# Side-chain substitutions in a minibinder against a ChsH2 OB-fold domain

The binder covered a strand of the target, the neighbouring face of its β-sheet and the surrounding loops. This target was a ChsH2 C-terminal OB-fold domain-containing protein from Terriglobia, and the binder was a 94-residue miniprotein. No design was made or assayed; all structures and binding effects were computed.

Target sequence: MTGTVYTETTIYSPPEAFAGEAPYQLAIIHLDSGIRLTARIHGDPVRIGDRVALDEVHNSIHYFRKANLEVSHEHDPPRD

Starting binder: EEEEEEAEEAAEAEAEEVEVEVEIPEEVLGFSATAKANKKTGIVVAVLKYGDIKARIRMPVEEVSEDKKEVIKQDVKETVTQIAKLILLMEKQG

Folding the sequences together gives this model.
């Protein structure tokens, strides 16, 4: 299940149970199916327009992660 | 002199950013929000508060203009509502 980040939201002061996890992100995802889904982001921060994939569903909350469709060599510059 | 510079800088910031009225629906009573749309970037930033919870929402809009003011207001309302509902769901889970 994949989609594109439509919005991103940073939580600075989270609910008490999640206080140790701040800051973290929520997002509204435009799924490839055409549905919008509000989800939490795991892993690296996302930006509007990023591709994301469903990571897991836990307690009715969808968790998405940045889609890693290709391995990038961004820290491996061949053009020194 | 410096006070005049600060006033000019504030006025310039307001010229690039347009305040967006945020309507809070009954579904998420208790939340408050403010929002500003940036004419250069086409990004609306909304700050959402509920008790001790503080969130910053960034969302795109097609165009920041007077002609689009009501569309932007509706889009912001929908976005704020969806984010607020997820925050409430997370709060209930403890």
């Amino acid at each position: 299940m994949t989609g594109t980040v439509y919005t991103e939201t940073t939580i600075y002061s989270p609910p008490e149970a999640f206080a140790g996890e701040a800051p973290y992100q929520l997002a509204i995802i435009h799924l490839d199916s055409g549905i919008r889904l509000t989800a939490r982001i795991h892993g690296d921060p996302v930006r509007i327009g990023d591709r994301v994939a469903l990571d897991e569903v836990h307690n009715s909350i969808h968790y998405f992660r940045k889609a890693n469709l290709e391995v990038s060599h961004e820290h491996d510059p061949p053009r020194d | 002199e410096e006070e005049e510079e600060e006033a000019e800088e504030a006025a310039e910031a307001e010229a690039e950013e347009v305040e967006v009225e945020v309507e809070i629906p009954e579904e998420v009573l208790g939340f408050s929000a403010t929002a500003k749309a940036n004419k250069k970037t086409g990004i609306v930033v909304a700050v959402l508060k509920y008790g001790d919870i503080k969130a910053r929402i960034r969302m795109p809009v097609e165009e920041v203009s007077e002609d689009k003011k009501e569309v932007i207001k509706q889009d912001v309302k929908e976005t704020v509502t969806q984010i607020a509902k997820l925050i409430l769901l997370m709060e209930k889970q403890g």

Binder strand 4 paired with the target from Glu8 to Ser13, while helix 2 lay across target Leu26, Ile28, Thr38 and Ile61. Each candidate was compared with the parent, the best design up to that point. Substitutions, strand numbers and helix numbers always refer to the binder.

1. Isoleucine 43 to phenylalanine in strand 3, with alanine 55 to tryptophan and arginine 58 to tyrosine in strand 4, was predicted to weaken binding. The new rings at 43 and 55 reached target Ile48, Thr9 and Ile11, but Tyr58 gave up the salt bridge to target Glu8. Helix 2 also lost contacts, so the added bulk may have disturbed the fit.

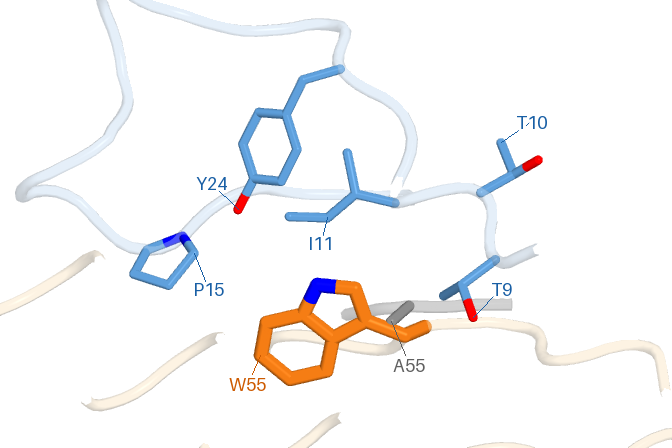
Alanine 55 to tryptophan near target Thr9 and Ile11, with the old side chain gray, the new one orange and target residues blue. Dashes in these pictures mark polar contacts in a single prediction; the description keeps to bonds found in a majority of the models.

2. Tyrosine 50 to leucine in strand 3 and leucine 86 to alanine in helix 2 left predicted binding about level, and the parent stayed. Position 50 had no lasting target contact. Leu86 had rested against target Leu26, Thr38, Ala39 and Ile61, whereas alanine only grazed the site. The contacts did not explain this tolerance.

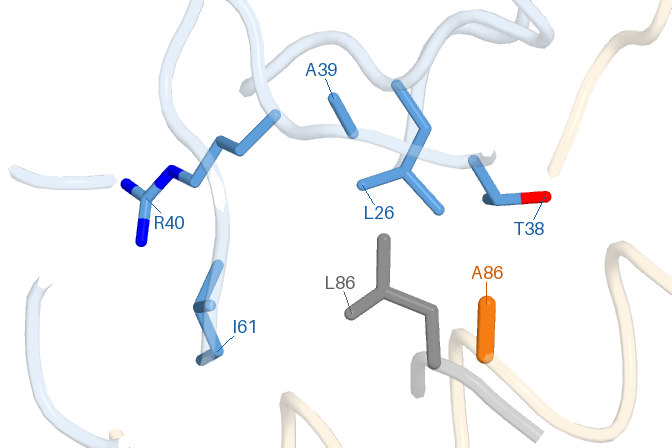
Leucine 86 to alanine beside target Leu26, Thr38 and Ile61.

3. A candidate combining alanine 55 to glutamate (strand 4) and leucine 89 to phenylalanine (helix 2) scored alongside the parent and was set aside. Glu55 met target Ile11 and hydrogen-bonded to the Tyr12 backbone, while Phe89 extended from target Ile61 to Ser60. Lost backbone bonds at binder positions 54 and 56 may have offset these additions.

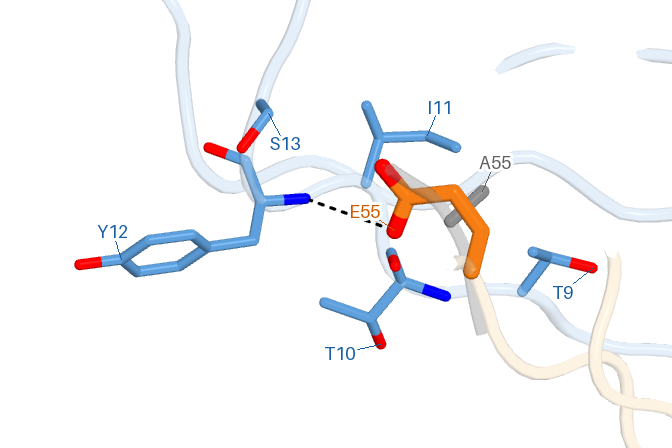
Alanine 55 to glutamate near target Ile11 and Tyr12.

4. Isoleucine 57 to proline in strand 4, with glutamate 78 to proline and methionine 90 to leucine in helix 2, gave a predicted loss. Leu90 traded target Phe18 for Leu26, Arg40 and Ile61, and strand 4 lost backbone bonds to target Thr10 and Tyr12. Proline lacks an amide hydrogen and restricts the backbone, so distortion of the strand or helix was a plausible cause.

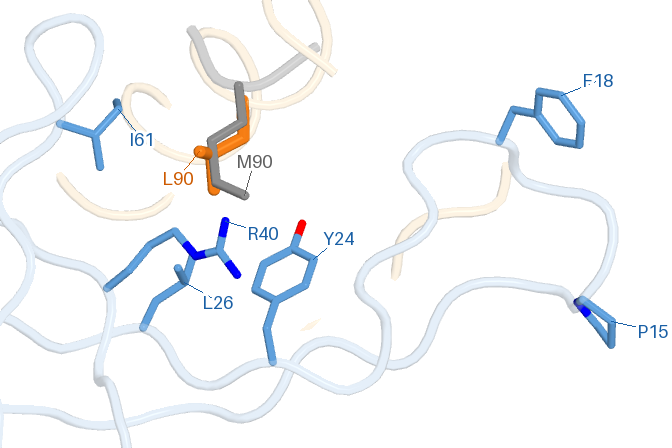
Methionine 90 to leucine among target Phe18, Tyr24, Leu26, Arg40 and Ile61.

5. Isoleucine 53 to valine and arginine 56 to lysine, both in strand 4, made little predicted difference and were not retained. Valine still touched target Pro15. Lysine kept the backbone bond to target Thr10 and lay against Tyr12, but lacked arginine's hydrogen bond to that tyrosine, suggesting the bond was dispensable.

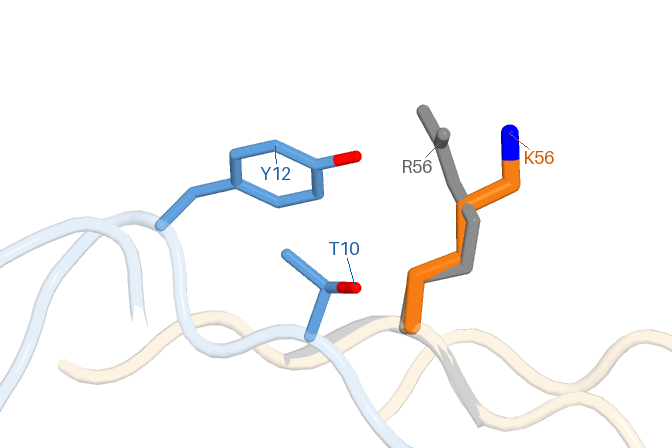
Arginine 56 to lysine beside target Thr10 and Tyr12.

6. The parent also stayed after aspartate 52 to glutamate in a loop and leucine 86 to phenylalanine in helix 2, which scored about the same. Either acid only brushed target Ser13. Phe86 added target Arg40 to leucine's partners, but binder Ile83 lost target Leu26, perhaps an even exchange.

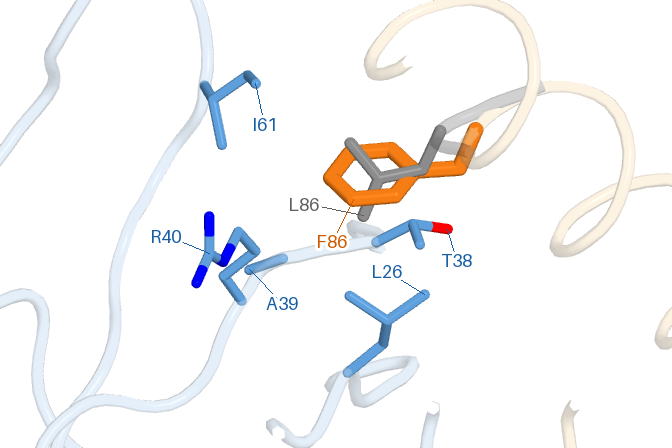
Leucine 86 to phenylalanine near target Leu26, Arg40 and Ile61.

7. Pairing arginine 56 to lysine with leucine 86 to phenylalanine produced no clear predicted change, and neither was kept. The earlier contact changes recurred, and binder Gln82 now touched target Ile28 and hydrogen-bonded to Thr38. Position 86 appeared to accept nonpolar side chains of very different sizes.

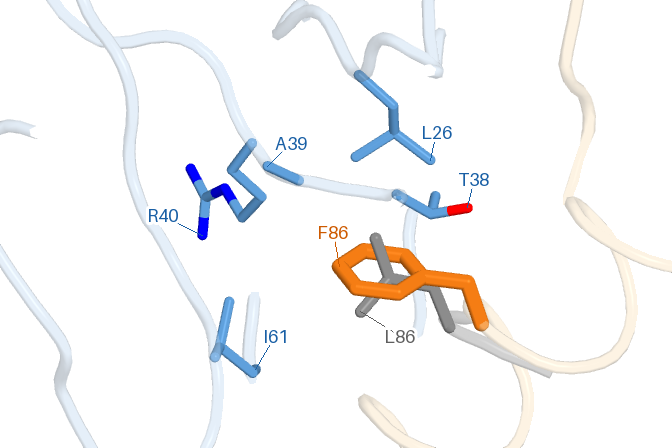
Leucine 86 to phenylalanine beside target Thr38, Ala39 and Arg40.

8. Lysine 54 to glutamate and arginine 56 to serine in strand 4, plus leucine 89 to tyrosine in helix 2, scored level with the parent, which remained. Glu54 kept backbone pairing with target Tyr12 but not Ser13, and the short Ser56 no longer reached Tyr12. Tyr89 hydrogen-bonded to the target Asn59 backbone as binder Gln93 let go, apparently replacing one bond with another.

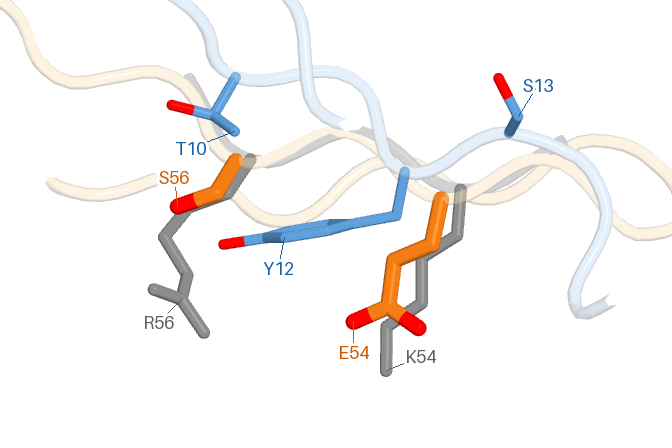
Arginine 56 to serine and lysine 54 to glutamate along target Thr10, Tyr12 and Ser13.

9. Predicted binding held steady with lysine 54 to threonine and methionine 59 to leucine in strand 4 and methionine 90 to threonine in helix 2, so none was adopted. Thr54 lost its bond to target Ser13 but settled against Tyr12, and Leu59 added target Tyr6. This packing may have compensated for the smaller Thr90 leaving target Phe18 and Tyr24.

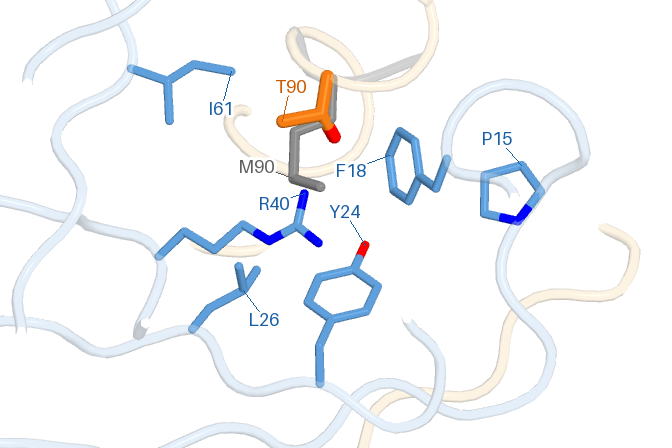
Methionine 90 to threonine near target Phe18, Tyr24 and Ile61.

10. Isoleucine 57 to histidine in strand 4 and glutamate 91 to leucine in helix 2 were predicted to strengthen binding, and this candidate became the parent. Isoleucine had simply rested against target Thr9; histidine also hydrogen-bonded to it and reached Thr7, a polar ring suiting these hydroxyl-bearing residues. Leu91 replaced a charge beside target Pro15 and extended nonpolar contact to Phe18. Binder Ala55 and Ile87 also gained contacts, with target Ile11 and Leu26 respectively. Either substitution could have driven the gain.

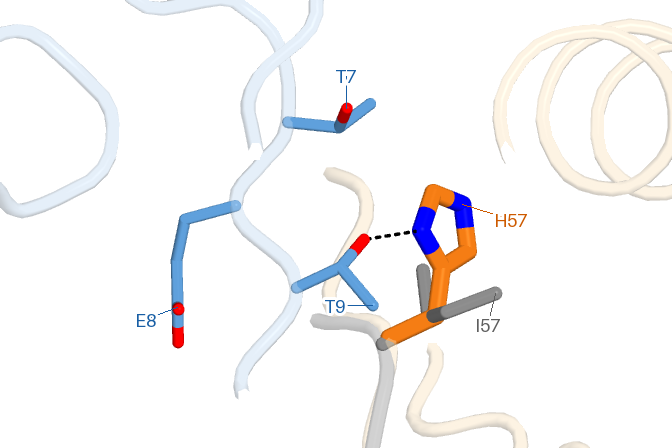
Isoleucine 57 to histidine beside target Thr7, Glu8 and Thr9.

11. Serine 32 to threonine in strand 2 and aspartate 75 to glutamate in helix 2 scored close to the new parent and were dropped. Position 32 stayed off the interface. The longer Glu75 formed a hydrogen bond to target Tyr6 and a salt bridge with Arg36, both previously absent, but competition from water may have limited their value.

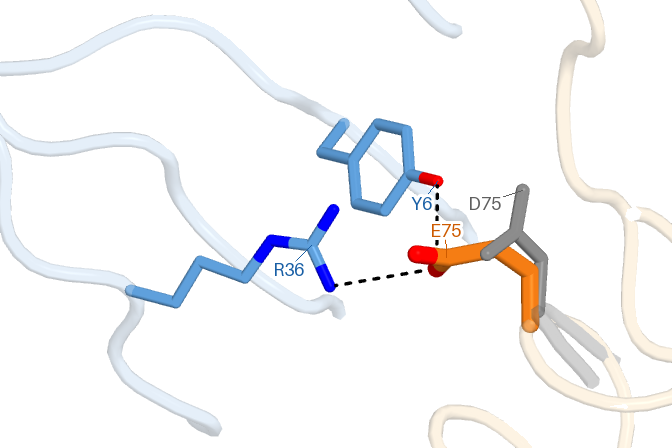
Aspartate 75 to glutamate near target Tyr6 and Arg36.

12. Neither a gain nor a loss was predicted for glutamine 74 to glutamate with glutamine 82 to arginine, both in helix 2, and the parent stood. Position 74 made no persistent contact. Arg82 lay against target Ile28, which glutamine had only skimmed, presumably using the nonpolar part of its long side chain.

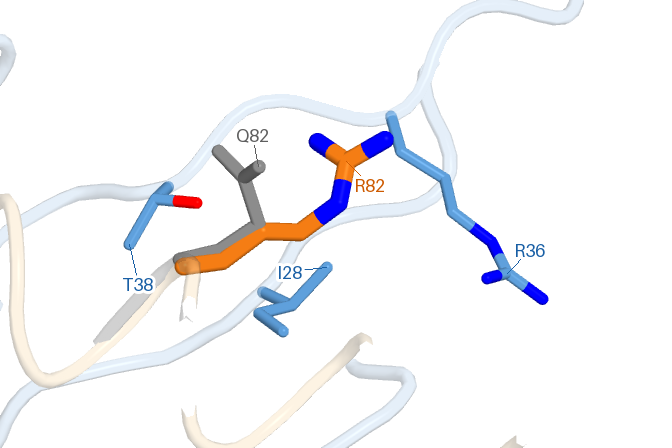
Glutamine 82 to arginine near target Ile28, Arg36 and Thr38.

13. The candidate carrying glutamate 1 to serine at the N-terminus, arginine 56 to isoleucine in strand 4 and glutamine 82 to arginine was expected to be a stronger binder and became the parent. Ser1 made no lasting contact, and Arg82 again met target Ile28. Ile56 preserved the backbone bond to target Thr10 and the packing against Tyr12. Since Arg82 had brought no gain in candidate 12, the strand-favouring, nonpolar isoleucine was a plausible contributor, though it was not isolated.

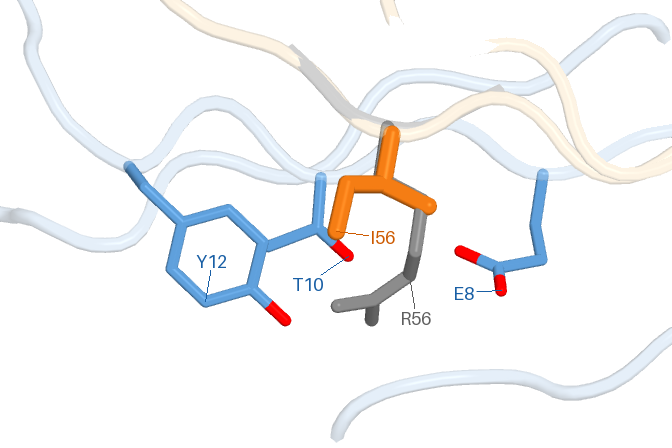
Arginine 56 to isoleucine beside target Glu8, Thr10 and Tyr12.

14. Isoleucine 56 to valine and arginine 58 to phenylalanine in strand 4, with leucine 89 to phenylalanine in helix 2, roughly matched the parent's score without replacing it. Valine retained isoleucine's contacts, and Phe89 again added target Ser60. Phe58 kept backbone pairing and packing with target Glu8 without the salt bridge, so losing that bridge was unlikely to explain candidate 1 by itself.

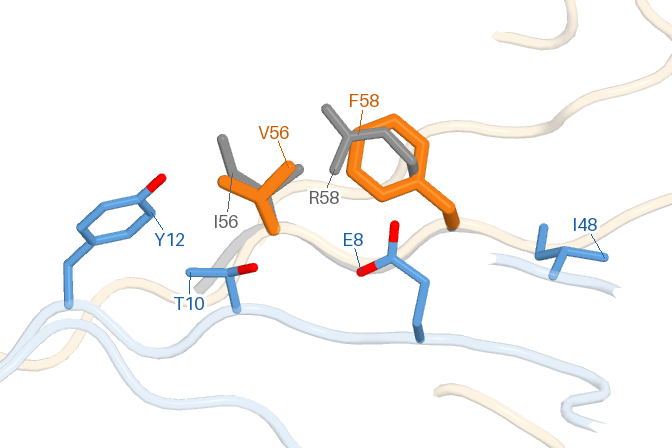
Isoleucine 56 to valine and arginine 58 to phenylalanine near target Glu8, Thr10 and Tyr12.

15. Aspartate 67 to glutamate and valine 80 to alanine, in helix 2, had little effect on predicted binding and were discarded. Neither position engaged the target consistently before or after, although binder Ala55 lost contact with target Ile11.

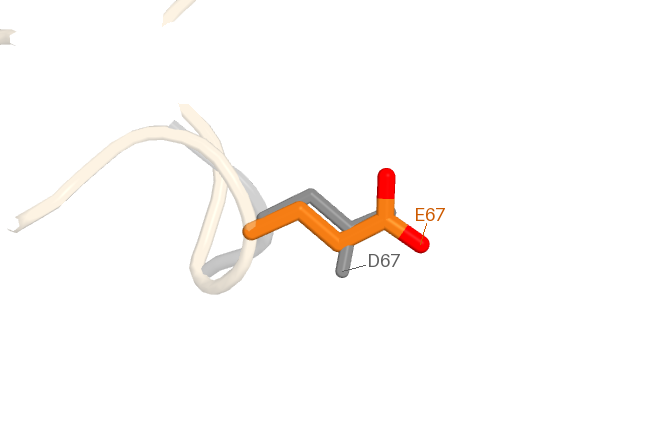
Aspartate 67 to glutamate, with no target residue close enough to draw.

16. With lysine 36 to alanine in strand 2 and glutamine 74 to glutamate in helix 2, the prediction was essentially unchanged, as was the parent. Both sites remained clear of the target, which probably made their charge unimportant.

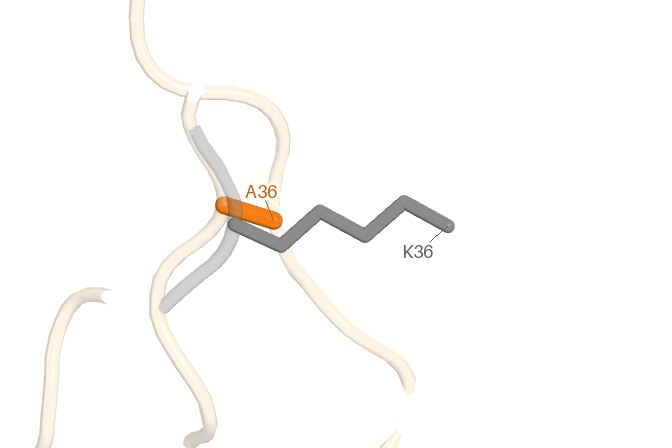
Lysine 36 to alanine, with no target residue within drawing range.

17. Isoleucine 87 to methionine and methionine 90 to arginine, both in helix 2, scored below the parent. Met87 kept target Ile11 but lost Leu26. In this parent Met90 had nestled against target Phe18, Leu26 and Arg40; arginine abandoned that packing and brought a positive charge near Arg40. Binder Leu91 also lost target Phe18. As Thr90 had been tolerated, repulsion may have compounded the poorer packing.

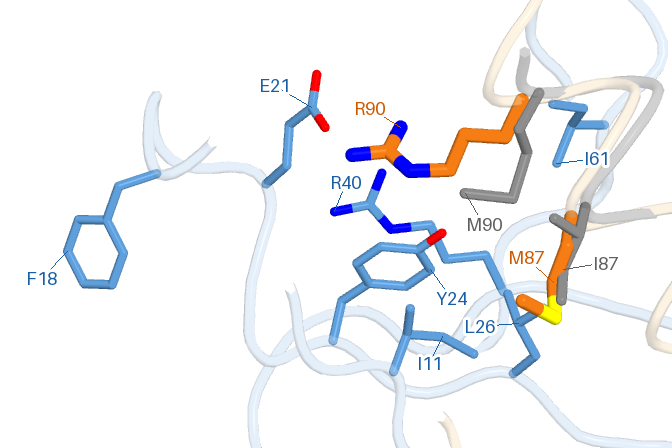
Methionine 90 to arginine and isoleucine 87 to methionine near target Ile11, Phe18, Leu26 and Arg40.

18. Isoleucine 56 to asparagine in strand 4, with threonine 79 to phenylalanine and leucine 91 to methionine in helix 2, was expected to give a weaker binder. Asn56 added a hydrogen bond to target Tyr12, but asparagine favours strands less than isoleucine does. Phe79 exchanged target Thr7 for Arg36, and Met91 largely withdrew from target Pro15 and Phe18. Any of these could have contributed.

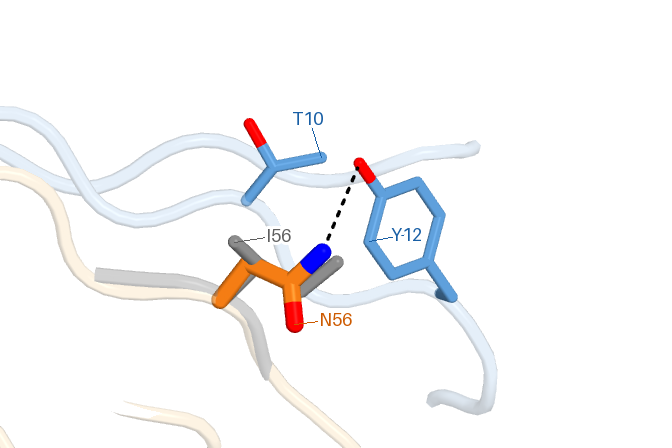
Isoleucine 56 to asparagine beside target Thr10 and Tyr12.

Candidate 13 was the best design overall. It carried Ser1, Ile56, His57, Arg82 and Leu91, scored above the starting binder and had a confidently predicted interface.

Final binder: SEEEEEAEEAAEAEAEEVEVEVEIPEEVLGFSATAKANKKTGIVVAVLKYGDIKAIHRMPVEEVSEDKKEVIKQDVKETVTRIAKLILLMLKQG

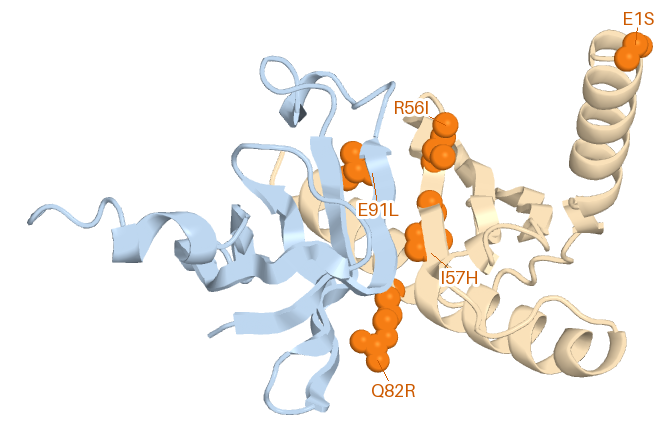
The final complex, with the target pale blue, the binder pale orange and side chains differing from the start as orange spheres.

The predictions favoured a regular strand at binder positions 54 to 58, paired with the backbone of target Glu8, Thr10 and Tyr12. They suggested isoleucine or valine at 56 against target Tyr12, and histidine at 57 to hydrogen-bond with target Thr9. On helix 2, they favoured nonpolar coverage of target Ile11, Pro15, Phe18 and Leu26 by Ile83, Ile87, Met90 and Leu91. Positions 86 and 89 tolerated varied side chains, and extra peripheral polar bonds brought no clear benefit. Although these substitutions were only assessed in combination, the predictions argued against prolines in the binding strand or helix, several bulky aromatics added together along strands 3 and 4, and a positive charge at 90 beside target Arg40.